Edits to a nanobody designed against a bacterial cupin

The target was a bacterial cupin, possibly one domain of a larger protein, with the sequence: MHDRPKAIPTRQVSNERVIVTEWRFAPGAETGWHIHQHDYVVVPQTDGQLLLETTQGNRESQLHAGSSYAGLKGVEHNVVNATDHEVVFIEVEIL

The starting binder was a 123-residue nanobody: EVQLVESGGGVVQPGGSLRLSCAASGFTSDDNIMYWYRQAAGIERELIASISSGGTTYYVDSVKGRFTISRDNSENTMYLQMNSLRAEDTGLYYCAAIEFRTVRGQRTVDFYWGQGTLVTVSS

In silico complex, binder last:
Amino acid sequence: MHDRPKAIPTRQVSNERVIVTEWRFAPGAETGWHIHQHDYVVVPQTDGQLLLETTQGNRESQLHAGSSYAGLKGVEHNVVNATDHEVVFIEVEIL
Amino acid sequence: EVQLVESGGGVVQPGGSLRLSCAASGFTSDDNIMYWYRQAAGIERELIASISSGGTTYYVDSVKGRFTISRDNSENTMYLQMNSLRAEDTGLYYCAAIEFRTVRGQRTVDFYWGQGTLVTVSS
């Protein structure tokens, strides 16, 4: 049994203030479980829907291209592209 | 439990064609995506194409224009038509699937692998 589909991160900016990463998800791809080490902003580049697997149960998040939202340091989840098309968002971590 | 069985692998010359099939059984929801992955020797398995139950397709750049994914929902069978084959297309080709279901008001996801079918492109 081999690895499940993984989202592809591409680092765009890394300096003393921010880390900016493009996340590109094939249909059904996932980030893997992680704990956010910094506060962050998500800037969707496509419409889409994410399935968020958390220790408290699963939630869904609707993405609208250009409609940003924020997340907090300490959030722990796995993020899955719950659509049948490619989903792309930019994640800006605030150091 | 979803089960996936691949067939159609074989040996072909460069420039040739093959058609792979993946017979699926056991889906309990209409909301699923089927995939083709390939694995060359010494390399991790890579996604090459997908098709949703609604017919939406996705391809990686290296196979666009050469490979066509399709599915017949009445037969629960997915196909991969591979044309203009190259030596670098040699590898073990896996069918895979993801199924989204709602269980007790929560959307969940399960992922399944087939066992693979070998494609060898050589002179």
């Amino acid at each position: 049994m081999h690895d499940r589909p993984k989202a592809i991160p591409t680092r765009q900016v890394s300096n003393e203030r921010v880390i900016v990463t493009e996340w590109r998800f094939a249909p059904g791809a996932e980030t893997g479980w992680h704990i956010h080490q910094h506060d962050y902003v998500v800037v969707p580049q496509t419409d889409g829907q994410l399935l968020l697997e958390t220790t408290q149960g699963n939630r869904e998040s609707q993405l609208h291209a250009g409609s940003s939202y924020a997340g907090l340091k300490g959030v722990e989840h796995n993020v899955v592209n719950a659509t049948d098309h490619e989903v792309v968002f930019i994640e800006v971590e605030i150091l | 439990e979803v089960q996936l069985v691949e067939s159609g692998g074989g040996v072909v010359q460069p420039g040739g064609s093959l058609r792979l099939s993946c017979a699926a059984s056991g889906f309990t929801s209409d909301d699923n995506i089927m995939y083709w992955y390939r694995q060359a020797a010494g390399i991790e398995r890579e996604l090459i194409a997908s098709i949703s139950s609604g017919g939406t397709t996705y391809y990686v750049d290296s196979v666009k224009g050469r490979f066509t994914i399709s599915r017949d929902n009445s037969e629960n069978t997915m196909y991969l038509q591979m044309n203009s084959l190259r030596a670098e297309d040699t590898g073990l080709y896996y069918c895979a699937a993801i199924e989204f279901r709602t269980v007790r008001g929560q959307r969940t996801v399960d992922f399944y692998w087939g066992q693979g079918t070998l494609v060898t492109v050589s002179s």

The site comprised the target's N-terminal segment (M1 to P5), its loops at A26 to G28 and A82 to E86, and a region of mostly strand residues including Q49, L51, N58 and E60. Residues were numbered sequentially along each chain, not by an antibody scheme, and below they belong to the binder unless marked as the target's. All structures and effects on binding were computational predictions, not measurements. Each mutant was made from and compared with the reference, the best design up to that point.

Relative to the starting reference, I33L weakened the predicted interaction. In CDR1, I33 had rested against target P27, and leucine reached target D84 as well. F100 and R107 gained packing, but R107 lost its hydrogen bond to the backbone of target A82, which may have outweighed those gains.

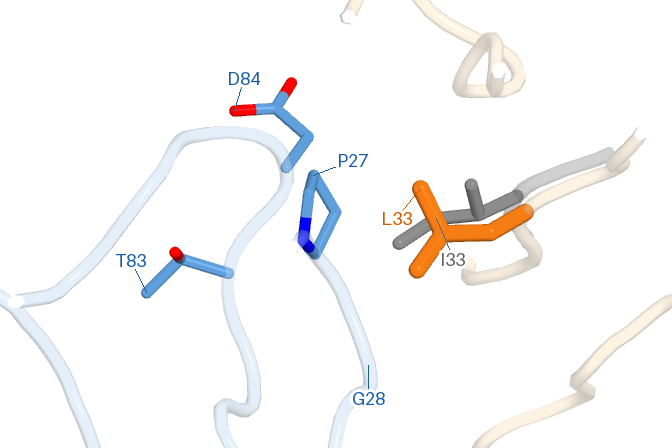
I33L near target P27 and D84, with the old side chain in gray, the new one in orange and target residues in blue. Dashes in these pictures mark polar contacts in a single prediction; some don't hold up in repeat predictions, and the text doesn't count them.

With S50I/F100D/V109A, expected affinity fell steeply. S50 had grazed target P27, while F100 and V109 in CDR3 had lain against target A82 and L51, respectively. The mutant could not be placed reliably. A charge at the nonpolar contact with target A82 was a plausible cause, but the edits were not separated.

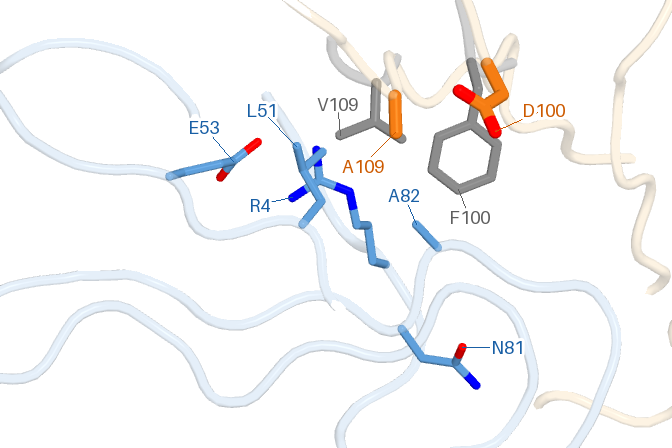
V109A and F100D near target R4, L51 and A82.

Next to the reference, Q106E/F111S was predicted to bind better, and it became the new reference. Like the glutamine, E106 hydrogen-bonded to the backbone of target N58, but its packing shifted from target G57 to N58. S111 exchanged aromatic packing on target R4 and P5 for a hydrogen bond to the backbone of target H2. R107 lost its bond to target A82 here too, so that bond appeared dispensable. Neither edit could be credited alone.

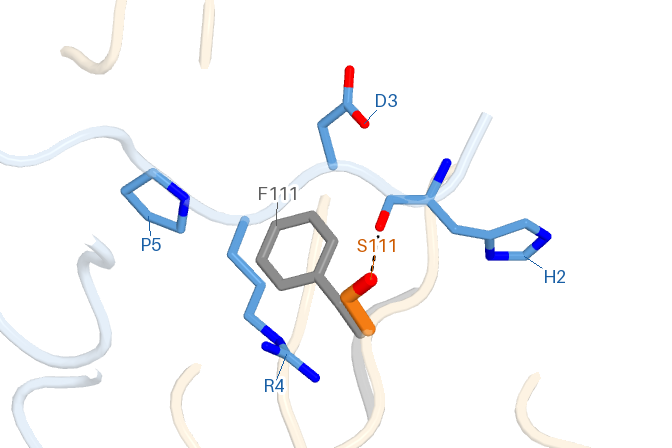
F111S beside target H2, D3, R4 and P5.

Checked in silico, Y35I/S52D/S111Y looked like a major downgrade, with no dependable binding geometry. Y35 had hydrogen-bonded to the backbone of target P27, S52 to target D84, and S111 to the backbone of target H2. The lost tyrosine hydroxyl, repulsion between D52 and target D84, or added bulk at 111 could each have contributed.

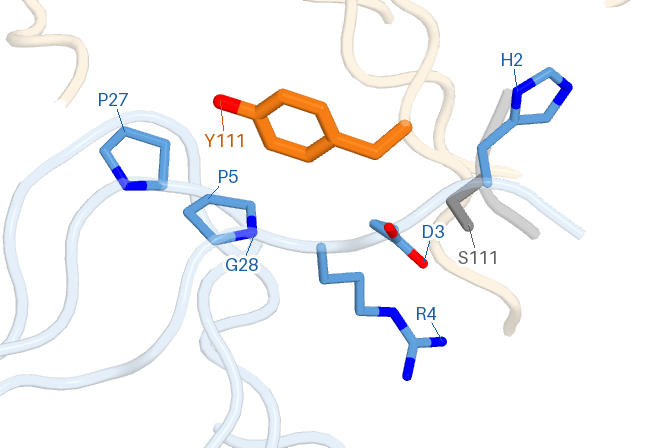
S111Y with target H2 to P5, P27 and G28.

On the Q106E/F111S reference, I33L made the modelled interaction neither stronger nor weaker, and it was not kept. Leucine again added target D84 to the contact with target P27, and F100 gained packing on target L51. Extra contact alone did not appear to bring an advantage.

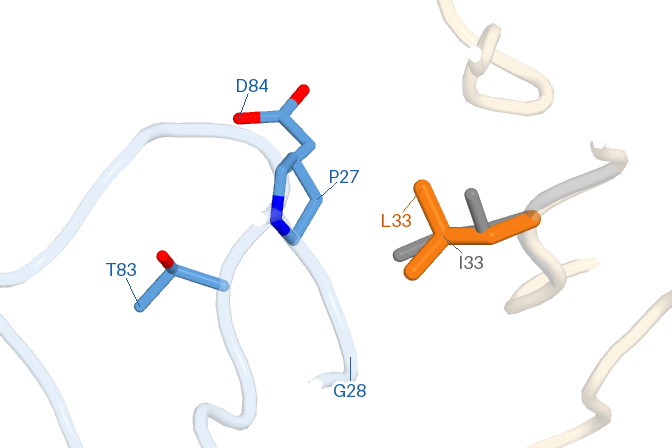
I33L beside target P27, G28, T83 and D84.

When the binder carried R107A, its predicted affinity dropped sharply and its placement became uncertain. The arginine had packed against target E60 and formed a salt bridge with it, while its backbone hydrogen-bonded to target N58. Because alanine could in principle keep a backbone bond, the result pointed to the long, positively charged side chain as an anchor.

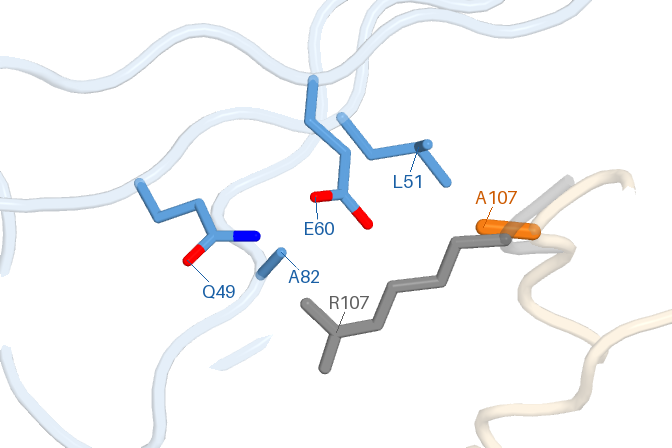
R107A near target Q49, L51, E60 and A82.

The S50I/S52T mutant was computed to bind about as well as the reference, which stayed unchanged. In CDR2, I50 only brushed target A26 and P27, adding little to the serine's marginal contact. T52 packed against target P27 and D84 but lacked the hydrogen bond of S52, and T56 also let go of target D84. New packing by I98 and F100 may have offset these losses.

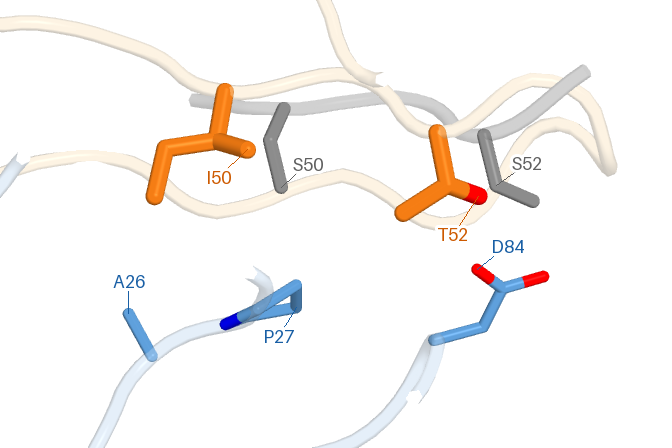
S52T and S50I near target A26, P27 and D84.

In the calculations, E106Y was a large step down. Glutamate had lain against target N58 and hydrogen-bonded to its backbone, whereas tyrosine found no lasting contact with the target. This part of the strand seemed to suit a flexible polar side chain, such as glutamate or the original glutamine, better than a rigid ring.

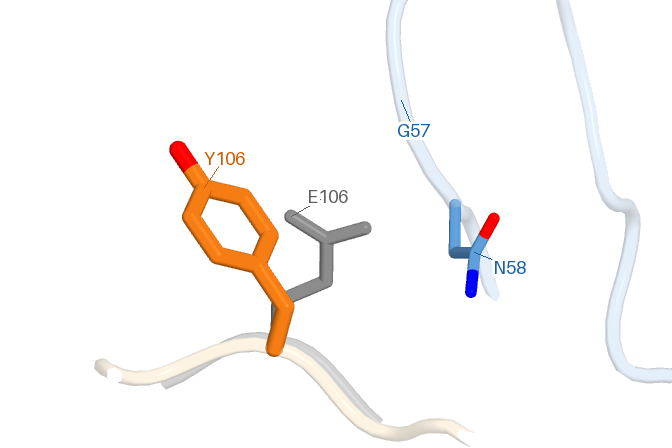
E106Y beside target G57 and N58.

Compared with the reference, Y58F/R107I/Y112W made the predicted interaction far weaker, and no trustworthy complex emerged. Y58 had covered target A26, P27 and E86, while Y112 had made no consistent contact. Isoleucine could not reproduce the salt bridge of R107 to target E60, a likely cause given R107A, although the other edits could have added to it.

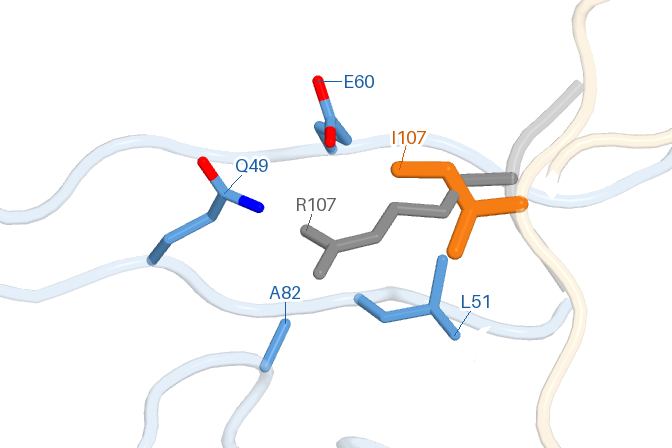
R107I near target Q49, L51, E60 and A82.

With F100K, the expected affinity fell substantially. Lysine replaced the ring's packing on target A82 with a hydrogen bond to that residue's backbone. Meanwhile, I98 lost contact with target G28, and V109 with target L51. The phenylalanine probably supported the nonpolar face of CDR3 in a way that a new polar bond could not make up for.

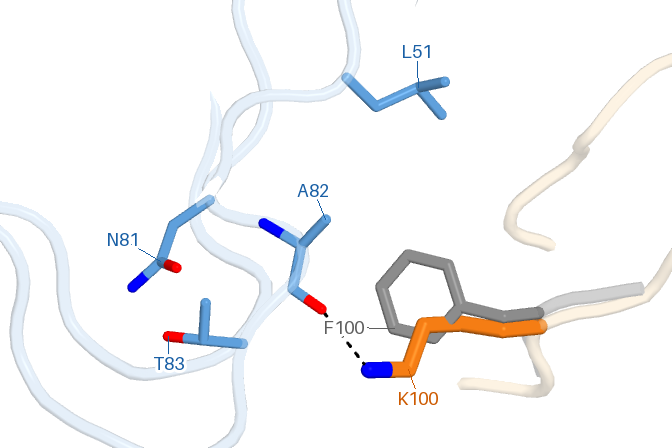
F100K near target L51, N81, A82 and T83.

Beside the reference, the S111E mutant was predicted to bind worse. Whereas serine had bonded to the backbone of target H2, glutamate bonded to the backbone of target D3 and R4 and packed against the latter. The backbone of V109 lost its own hydrogen bond to target R4, suggesting that the longer side chain displaced a more useful interaction.

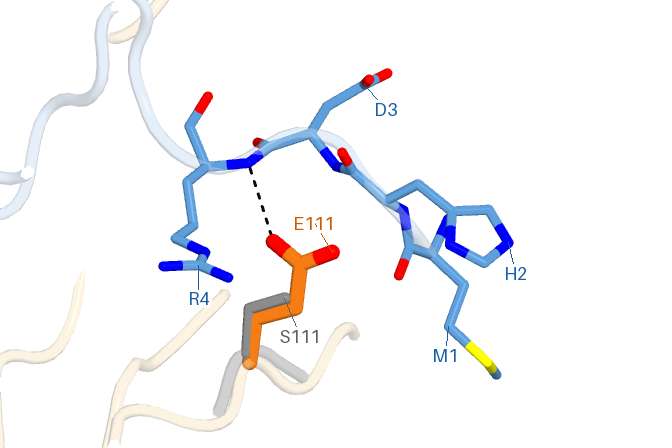
S111E beside target M1, H2, D3 and R4.

Evaluated computationally, R107H/Y112W appeared much poorer and had no well-defined position on the target. Histidine, shorter than arginine and mostly neutral, was unlikely to preserve the salt bridge to target E60. Y112 had no stable contact to lose, so position 107 was the likelier cause, although the tryptophan was never tested alone.

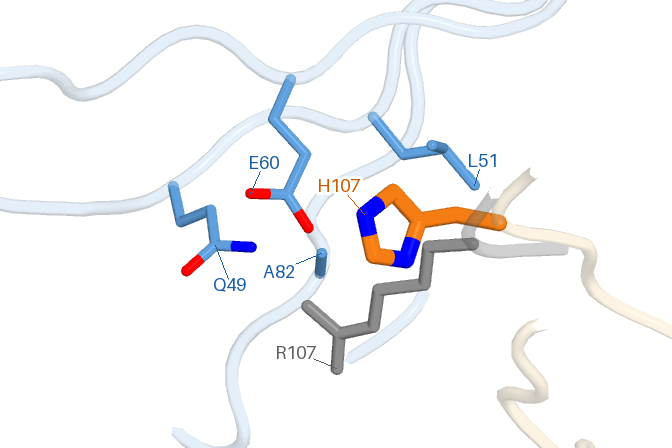
R107H near target Q49, L51, E60 and A82.

Relative to the reference, I98T/T108Y/S111N greatly weakened the modelled interaction and left the binding mode unresolved. I98 had packed against target G28, T108 had skimmed target L51 and N58, and S111 had bonded to the target's N-terminal backbone. Less nonpolar surface at 98 or more bulk at the other positions might have been responsible.

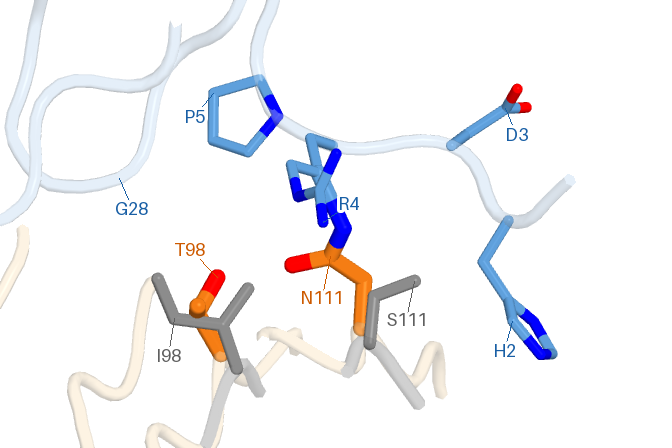
S111N and I98T near target H2 to P5 and G28.

With S52M, predicted affinity fell heavily, and the binder could not be positioned with any certainty. The serine had sat against target D84 and hydrogen-bonded to it. Since the mutant carrying threonine had lost that bond without an overall penalty, the more likely problem was that the long methionine crowded the target loop.

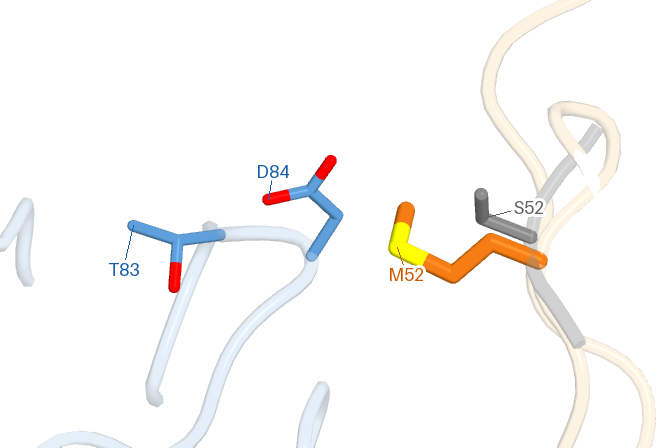
S52M beside target T83 and D84.

Next to the reference, the V109A mutant was computed to bind better, and the edit was carried forward. Alanine gave up the valine's packing on target R4 and L51 but kept the backbone hydrogen bond to target R4, against which I98 now packed. The smaller side chain may have let CDR3 settle more comfortably. This also suggested that S50I or F100D had driven the earlier loss with S50I/F100D/V109A.

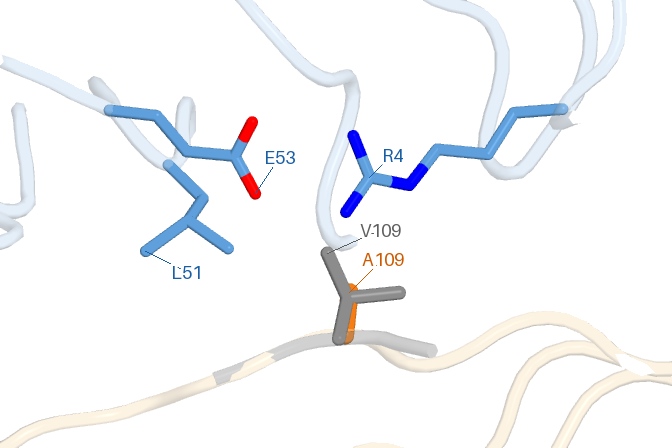
V109A near target R4, L51 and E53.

Checked in silico, I33W/E106H/T108N looked like a severe downgrade, yielding no credible complex. Tryptophan may have been too large for the place of I33 against target P27, and histidine, like tyrosine before it, put a ring where E106 had bonded to target N58. T108 had made only glancing contacts, but no single edit could be blamed.

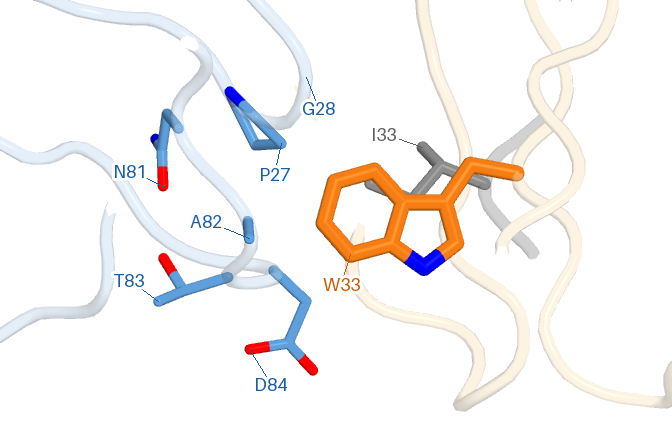
I33W near target P27, G28 and N81 to D84.

Against the reference, Y58M/A109Y made the expected interaction much weaker, and the binder's orientation was uncertain. Methionine removed the CDR2 ring that had covered target A26, P27 and E86. Tyrosine added bulk beside the backbone bond from 109 to target R4, where a smaller residue had been favored. Either change could have disrupted the fit.

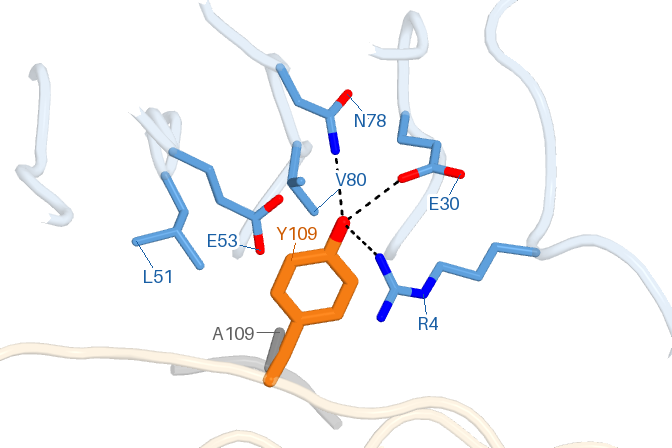
A109Y near target R4, E30, L51, E53, N78 and V80.

When the binder carried S52G/I98L/T102R, its predicted affinity rose, and this mutant became the reference. T102 had made no lasting contact, whereas R102 formed a salt bridge with target E60, taking over that role from R107. L98 kept the packing on target G28 but not that on target R4. G52 lost the serine's hydrogen bond and only grazed target D84, which I33 now contacted. The new arginine or the extra room at 52 may have helped, but none of the edits was isolated.

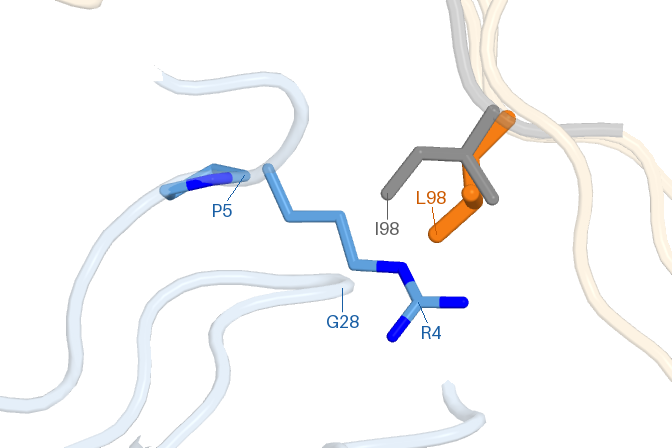
I98L near target R4, P5 and G28.

On this reference, the I33L mutant was predicted to bind about equally well, and it was not adopted. Both isomers packed against target P27 and D84, so leucine added no new partner. S111 lost its packing and hydrogen bond to target D3 at no evident cost.

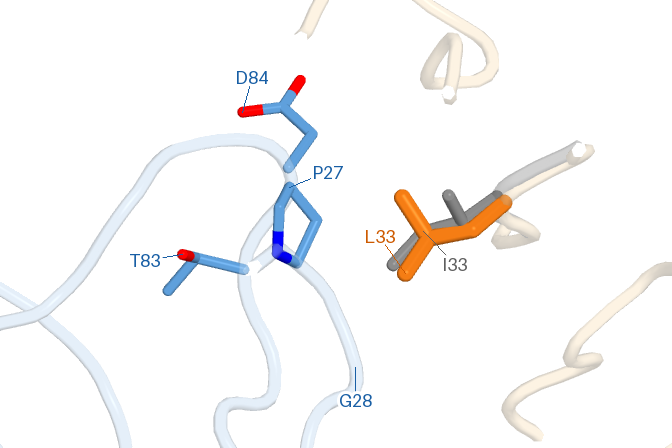
I33L with target P27, G28, T83 and D84.

The best design overall carried S52G/I98L/T102R/Q106E/V109A/F111S and was predicted to bind far better than the starting nanobody, through a confidently modelled interface. Its sequence was: EVQLVESGGGVVQPGGSLRLSCAASGFTSDDNIMYWYRQAAGIERELIASIGSGGTTYYVDSVKGRFTISRDNSENTMYLQMNSLRAEDTGLYYCAALEFRRVRGERTADSYWGQGTLVTVSS

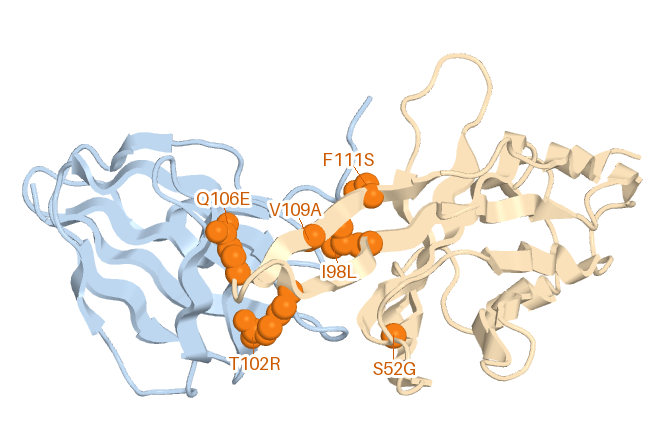
The final complex, with the target in pale blue, the binder in pale orange and the side chains that differ from the start as orange spheres.

Taken together, the predictions favored a CDR3 that met the target's strands with polar residues and its loops with nonpolar ones. Arginine was preferred at 107, near target Q49, N58 and E60, and the best design had a second arginine at 102 pairing with target E60. Position 106 suited a flexible polar side chain bonding to target N58, position 100 a phenylalanine on target A82, and position 98 an aliphatic residue on target G28. Small residues, alanine at 109 and serine at 111, fared best along the target's N-terminus.

Outside CDR3, the favored designs kept I33, Y35 and Y58 around target P27, although the tyrosines were only ever changed alongside other edits, and had a small residue at 52 beside target D84. The predictions argued against replacing R107, putting a charge at 100 or a ring at 106, and placing large side chains at 52, 109 or 111.